# Editing a minibinder against a Fusobacteriaceae SIS domain protein

The target is an SIS domain-containing protein from Fusobacteriaceae, and the sequence used may be just one domain of it.

Target sequence: MIDINYICKKHKLTILEKTILEFIVQNIQNKKKISIRNVALENFTSTSVIYKCMSKIGYSSYSNFIYFLKINNNSLISKDYSFEENESFKKAINLLKKNKDKLFMFTSTGIANNISSYMNERLALLGIRSISNSHIQLLENYFSKDIILITLSQSGETESVIDILKIATKNKIRSLSFIGKKDTTIENLSDISLISTNDIFFADVITIFEEILKRI

Starting binder, 64 residues: MRKDYDGMTREELELAYREAHDELFIVLFEMAESFNRGENSPELQAEYRERARELFEVRDALRR

Structure prediction before any mutation:
């Protein structure tokens, strides 16, 4: 449980800021609305005030603050999965464990860019170097052996991701891909593929990635 | 509801982007929680699509 009184003292929060934090914690516990617009409305304030509060207490964004509240409450942890029996999941854990000192480069397009940006922030919080955009020059220069490639493609056929994976394979760069369909070009080009074929692909990606991070 | 992003300053668009980004991730976290309970919520899926649409629109508007 978060200690709101400690946080308020440590960061010298205003009465309004304390009220906002208490409201958020209560709504998470009671499974009520926590969208930033709803929090601002219900506390008679603006989203700008909430963002300033998040910065004061050391969070880069509202969603990062919500994430940490939910993970500490175990609400994002799957209790119905055994990841220990999935060979691709085990390989993904090993890849990250063995290569924590390398640069993790993300390749994605469209909405998937928002997920790779999230993953980049999560790696940074663990002290693992990463960049959220792919740069072909990094894949082909003297630093290519210090790079691990992570890709996201719901279709498994995103052309720009395919192009990057071909270069990575040529330069012996290890790759992990999150894919929304079986038997795809991206699956065939990737060293490790984690496949989620349901309508909630991006939520599955978040869940699987967080389970990997717990084990590295 | 669509917003008129063409009438916003860059500072207003940047705030709108931060809001849209956070709103999308909040829905994604709620979908992940629902999945972990063995639920499939059409309402959350619809909200996800709307939040994603809003995010793309703001991102497009930030382009010069």
């Amino acid at each position: 449980m978060i200690d709101i009184n400690y946080i308020c003292k440590k960061h010298k929060l205003t009465i309004l800021e304390k009220t906002i934090l208490e409201f958020i914690v209560q709504n998470i516990q009671n499974k009520k609305k926590i969208s930033i617009r709803n929090v601002a409305l219900e506390n008679f304030t603006s989203t700008s005030v909430i963002y300033k509060c998040m910065s004061k207490i050391g969070y880069s964004s509202y969603s990062n603050f919500i994430y940490f509240l939910k993970i500490n409450n175990n609400s994002l942890i799957s209790k119905d999965y055994s990841f220990e029996e999935n060979e691709s999941f085990k390989k993904a854990i090993n890849l990250l464990k063995k290569n924590k000192d390398k640069l993790f480069m993300f390749t994605s397009t469209g909405i998937a860019n928002n997920i790779s940006s999230y993953m980049n922030e999560r790696l940074a919080l663990l002290g693992i170097r990463s960049i959220s955009n792919s740069h072909i020059q990094l894949l082909e220069n003297y630093f290519s052996k210090d790079i691990i490639l992570i890709t996201l493609s719901q279709s498994g056929e995103t052309e720009s991701v395919i192009d990057i994976l071909k270069i990575a394979t040529k330069n012996k760069i290890r790759s992990l891909s999150f894919i929304g369909k079986k038997d795809t070009t991206i699956e065939n080009l990737s060293d490790i593929s984690l496949i989620s074929t349901n309508d909630i692909f991006f939520a599955d990606v978040i869940t699987i990635f967080e389970e990997i991070l717990k084990r590295i | 509801m669509r917003k008129d992003y063409d009438g916003m300053t860059r500072e207003e668009l940047e705030l709108a982007y931060r809001e849209a980004h956070d709103e999308l991730f909040i829905v994604l976290f709620e979908m992940a929680e629902s999945f972990n309970r063995g639920e499939n919520s059409p309402e959350l899926q619809a909200e996800y699509r709307e939040r994603a649409r809003e995010l793309f629109e703001v991102r497009d508007a930030l382009r010069r």

The target's site combines polar side chains (R37, T47, Y51, S63, K70) with hydrophobic ones (I34, I66, I115, I200, I206). The binder meets it mainly with its first helix. All structures and outcomes here are model predictions, not experimental results. Each round edits the incumbent, the best design so far, beginning with the starting binder.

## Round 1: E19P and F56L

Does the E19P/F56L variant gain or lose predicted affinity compared with the incumbent?

It loses affinity in the model. Binder E19, in the first helix, forms a salt bridge with target R37 and hydrogen bonds with T47 and Y51. F56, in the second helix, only grazes target G110 and I111. The variant has no reliable placement. Proline removes a charge and tends to disrupt helices, making it the likelier cause, but the edits are not tested separately.

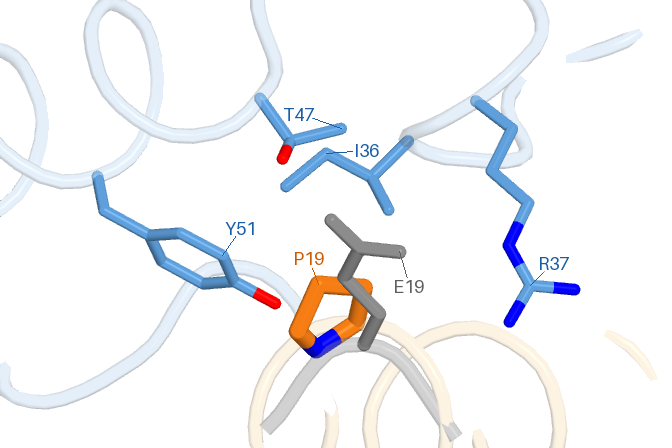
E19P overlaid on the earlier pose near target R37, T47 and Y51, with the old side chain gray, the new one orange and target residues blue. Dashes in these pictures mark polar contacts in a single prediction; the description keeps to bonds found in a majority of the models.

## Round 2: I26V

Would the I26V variant bind better or worse than the incumbent?

Worse, by prediction. Binder I26, in the first helix, nestles against target I34, Y62, S63 and I66, whereas the valine variant finds no dependable pose. Valine is only one carbon smaller, which suggests that this largely hydrophobic pocket needs to be well filled.

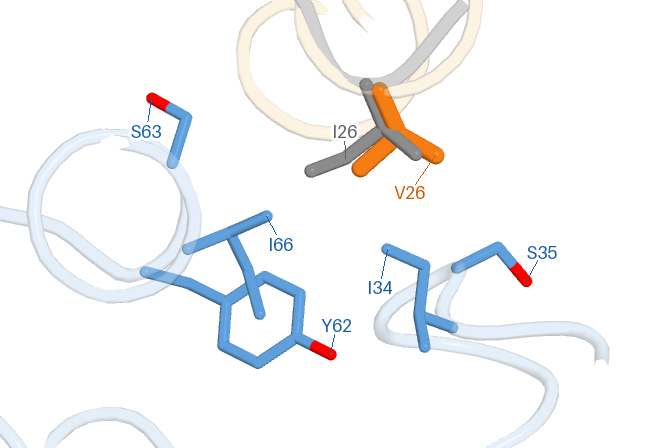
I26V overlaid on the earlier pose beside target I34, Y62, S63 and I66.

## Round 3: E30M

Would E30M hurt how this binder sticks to the target?

Yes, it is predicted to hurt. Binder E30, in the first helix, merely brushes target I34. Methionine might seem a suitable neighbour for isoleucine, yet the modelled complex becomes uncertain. So faint an original contact does not explain the loss.

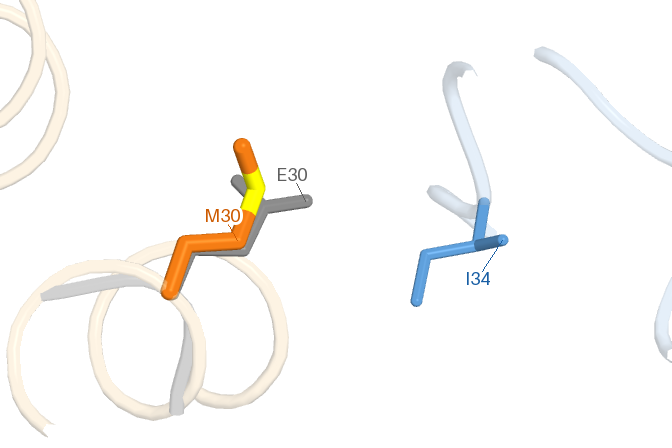
E30M overlaid on the earlier pose next to target I34.

## Round 4: E23R

Is the E23R variant expected to gain or lose affinity?

It is expected to lose a great deal. Binder E23, in the first helix, rests against target S35 and holds R37 through a salt bridge and a backbone hydrogen bond. With arginine, the binder cannot be placed reliably. Reversing the charge probably turns attraction to target R37 into repulsion.

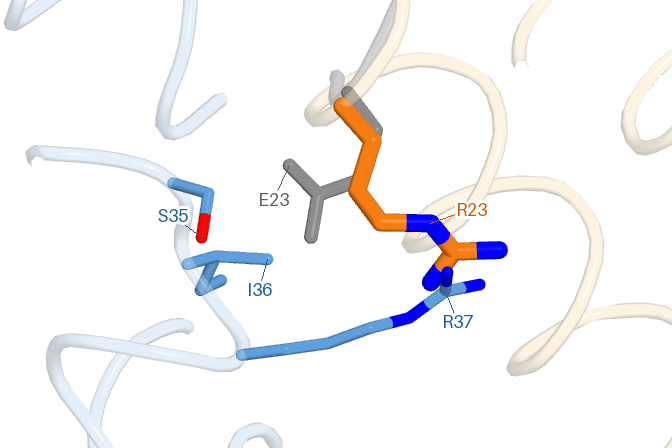
E23R overlaid on the earlier pose near target S35, I36 and R37.

## Round 5: D22G

Would the D22G variant bind better or worse than the incumbent?

Far worse, in the model. Binder D22, midway along the first helix, lies against target Y62 and hydrogen-bonds to Y51 and to both the side chain and backbone of S63. The glycine variant has no clear docking position. Losing the carboxylate presumably dismantles this network, and glycine may also loosen the helix.

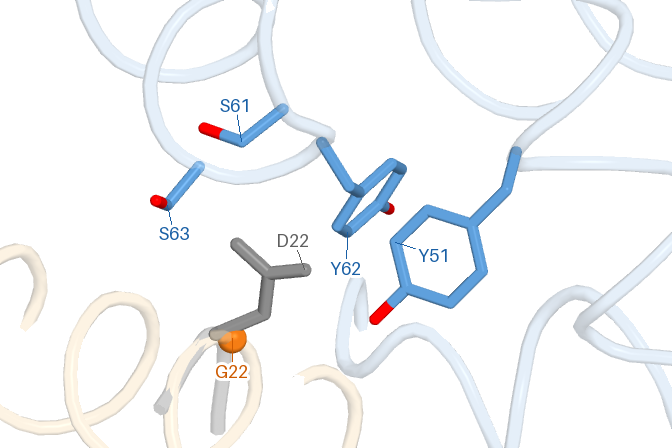
D22G overlaid on the earlier pose among target Y51, S61, Y62 and S63.

## Round 6: E30T

Would E30T hurt the binder's hold on the target?

No, the prediction shows little effect, and the incumbent stays. Threonine makes no lasting target contact, and the pose shifts. Binder H21 gains hydrogen bonds to target R122 and E210. Binder E23 gains one to the target I36 backbone but loses its salt bridge, while D22 and F25 lose some packing. These changes may roughly cancel. Glutamate thus appears dispensable at position 30, although methionine fares worse.

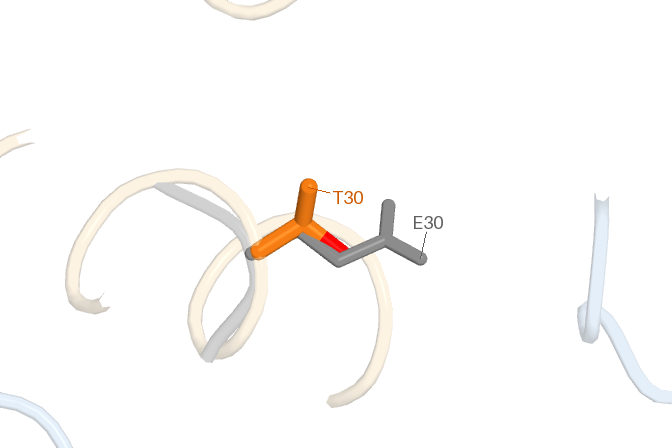
E30T with the old binder overlaid on the new pose, and no target residue close enough to draw.

## Round 7: I26Q and F29L

Does the I26Q/F29L variant gain or lose predicted affinity?

It loses heavily. Binder I26 fills the pocket by target I34 and I66, and F29, a turn later, contacts target S63, Y67, K70 and I206. The variant yields no trustworthy pose. A polar amide probably suits that pocket poorly, and leucine offers less surface than a ring, but their shares of the loss are unknown.

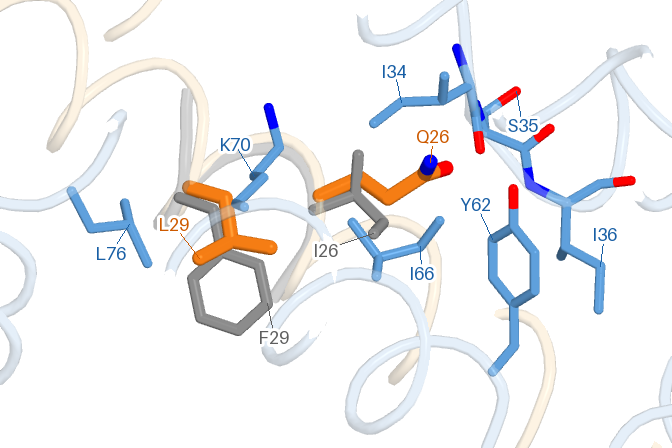
I26Q and F29L overlaid on the earlier pose near target I34, Y62, I66, K70 and L76.

## Round 8: E23G

Would the E23G variant bind better or worse than the incumbent?

Much worse, according to the model. Glycine has no side chain to pair with target R37, and the pose becomes unreliable. Since no opposing charge is introduced, repulsion need not be the whole story in round 4. The acid itself seems to matter, though glycine could also weaken the helix.

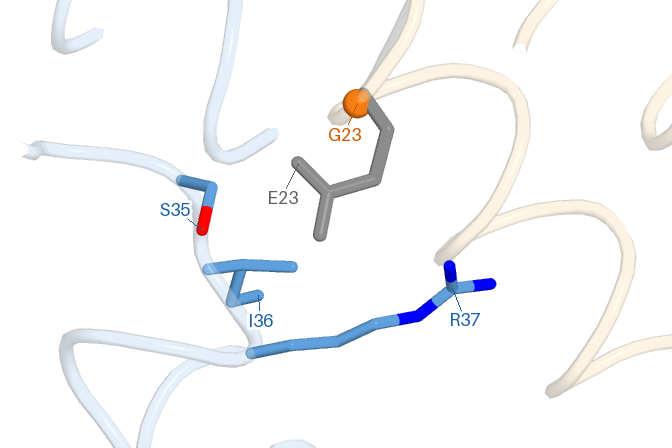
E23G overlaid on the earlier pose beside target S35, I36 and R37.

## Round 9: L28F and E54L

Would L28F with E54L hurt binding?

Yes, the pair is predicted to hurt. Binder L28, in the first helix, touches target I206, while E54, in the second, forms another salt bridge with target R37. The variant is not placed with confidence. Leucine cannot keep that bridge, a plausible cause, although the larger ring at 28 may contribute.

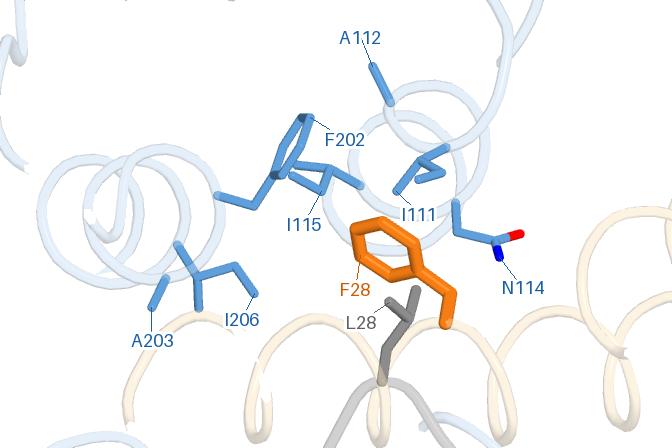
L28F among target I111, I115, F202, A203 and I206.

## Round 10: F29E and F35E

Does the F29E/F35E variant gain or lose affinity in the model?

It loses affinity. Binder F29 lies against target Y67, K70 and I206, and binder F35, late in the first helix, against target I200. With both rings replaced by acids, no convincing pose emerges. Burying charges against nonpolar surface is probably costly even with target K70 nearby, but neither edit is isolated.

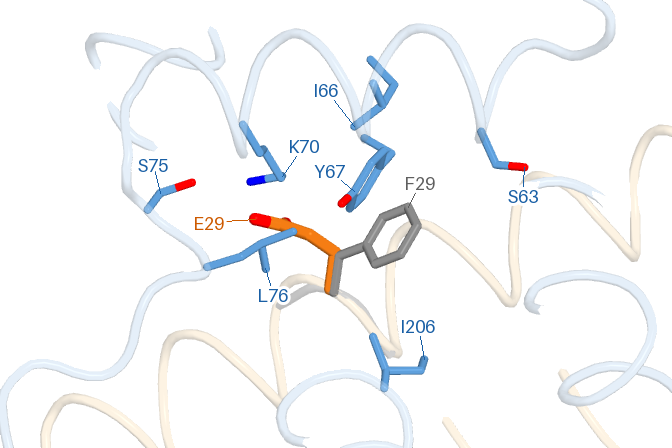
F29E overlaid on the earlier pose near target I66, Y67, K70 and I206.

## Round 11: E23D and E39P

Would the E23D/E39P variant bind better or worse than the incumbent?

Better, by prediction, so both edits are carried forward. Binder D23 keeps the contact with target S35 and the salt bridge with R37, while its backbone partner changes from R37 to I36. Position 39, in a binder loop, makes no persistent target contact before or after.

Elsewhere, binder Y17 gains a hydrogen bond to target N114, and E19 trades its salt bridge for packing against target I36 and R37. Binder D22 and I26 lose packing with target S63. The shorter acid may fit more closely, or proline may stiffen the loop; neither can be credited alone.

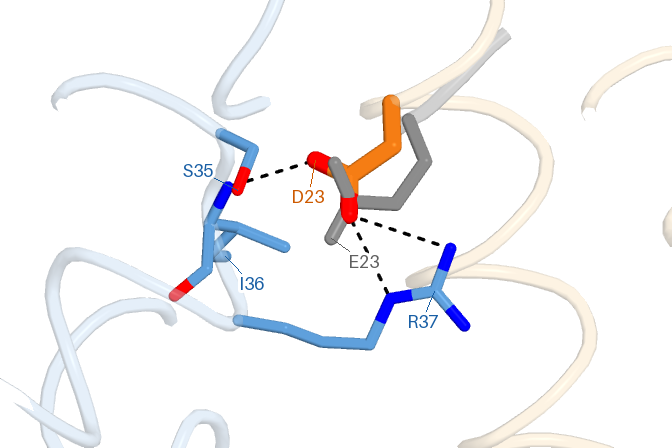
E23D beside target S35, I36 and R37.

## Round 12: D22N and A52V

Would D22N with A52V hurt the new incumbent's binding?

Yes, severely, the model predicts. Binder D22 still hydrogen-bonds to target Y51 and S63, while A52, in the second helix, scarcely reaches target I111. The variant lacks a credible pose. Asparagine keeps aspartate's shape but loses the charge and swaps an acceptor for a donor, which may spoil the network. The bulkier valine could also contribute.

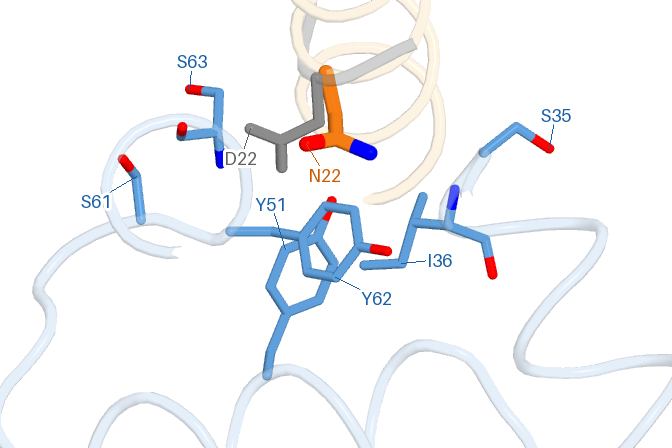
D22N overlaid on the earlier pose near target Y51, Y62 and S63.

## Round 13: L28Y

Does the L28Y variant gain or lose predicted affinity?

Neither; it is about the same, and the edit is not kept. In this incumbent, binder L28 contacts target F202, A203 and I206, whereas tyrosine meets I115 and I206. Binder E19, I26 and F29 each lose some packing. There appears to be room for a ring, which points tentatively to E54L as the problem in round 9.

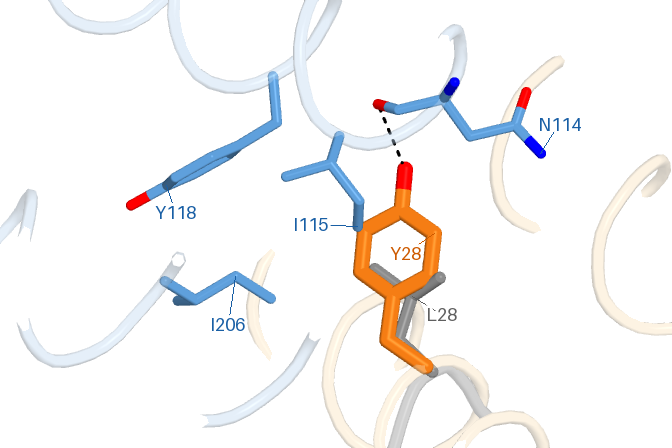
L28Y near target N114, I115, Y118 and I206, with the old binder overlaid on the new pose.

## Round 14: D22R

Would the D22R variant bind better or worse than the incumbent?

Far worse, as modelled. A long, positive side chain replaces the compact acceptor that engages target Y51 and S63, and no dependable pose remains. Together with the glycine and asparagine variants, this suggests a specific need for a small carboxylate.

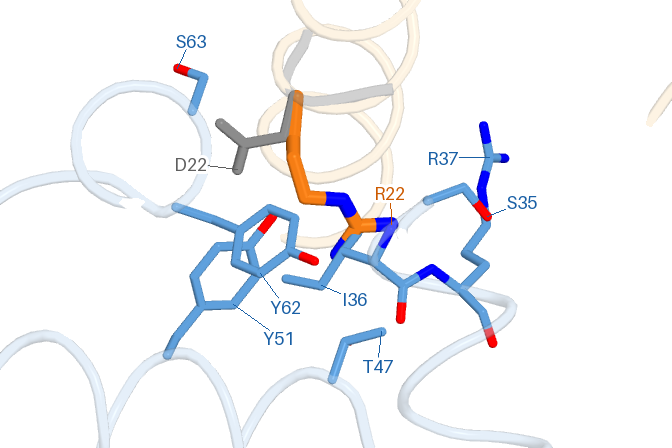
D22R overlaid on the earlier pose near target R37, Y51, Y62 and S63.

## Round 15: H21Q and F29S

Would H21Q with F29S hurt how the binder sticks?

Yes, it is expected to hurt. Binder H21, in the first helix, hydrogen-bonds to target N114, and F29 spans target S63, I66, Y67, K70, Y118 and I206. The variant's placement is uncertain. Serine probably leaves much of that surface uncovered, though position 29 is never edited alone.

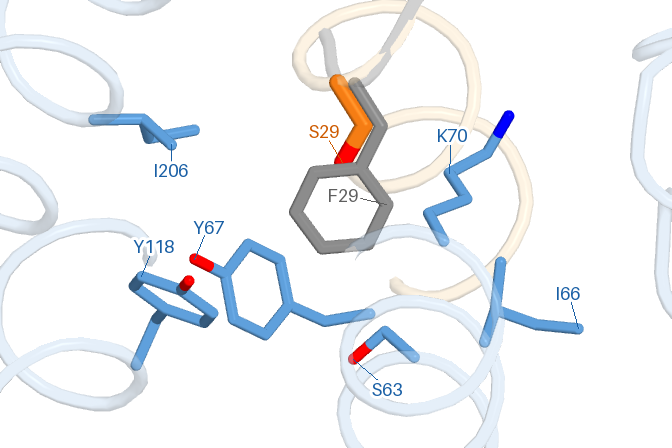
F29S overlaid on the earlier pose among target I66, Y67, K70, Y118 and I206.

## Round 16: M31A

Does the M31A variant gain or lose predicted affinity?

It gains a great deal and becomes the incumbent. Binder M31, in the first helix, leans on target I200. Alanine keeps that contact and adds a backbone hydrogen bond with target N198. Binder D23, I26 and F35 gain packing with target R37, S35 and T197, respectively. Binder H21 and F25 lose interactions with target N114, and E19 with target I36. The smaller side chain may let the helix settle closer to the target loop carrying N198.

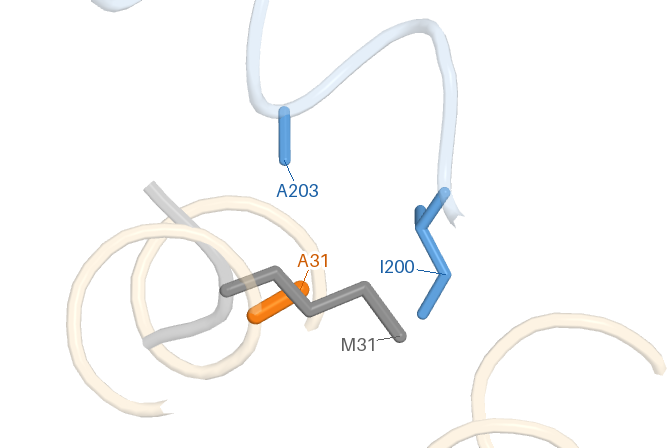
M31A beside target I200 and A203.

## The best design

The best design carries E23D, M31A and E39P. It is predicted to bind far better than the start, with a confidently modelled interface.

Final sequence: MRKDYDGMTREELELAYREAHDDLFIVLFEAAESFNRGPNSPELQAEYRERARELFEVRDALRR

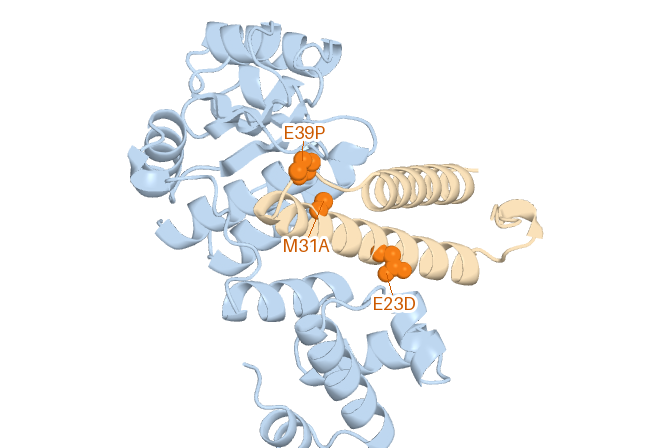
The final complex, with the target pale blue, the binder pale orange and side chains that differ from the start as orange spheres.

## What this target wants

The predictions favor acids at binder positions 22 and 23: aspartate at 22 for target Y51 and S63, and a carboxylate at 23 for target R37. Glycine or arginine at either is strongly disfavored. Keeping binder E19 against target T47, and E54 paired with target R37, also looks prudent, on evidence from paired edits.

They also favor a well-filled hydrophobic face: isoleucine rather than valine at binder position 26 and, less certainly, phenylalanine at 29 and 35 rather than smaller or polar residues. Binder F25 and E33 contact target I115 and K70, respectively, but are untested. Position 28 accepts leucine or tyrosine, and position 30 tolerates threonine but not methionine. At position 31, facing target I200, the predictions favor small alanine over the longer methionine.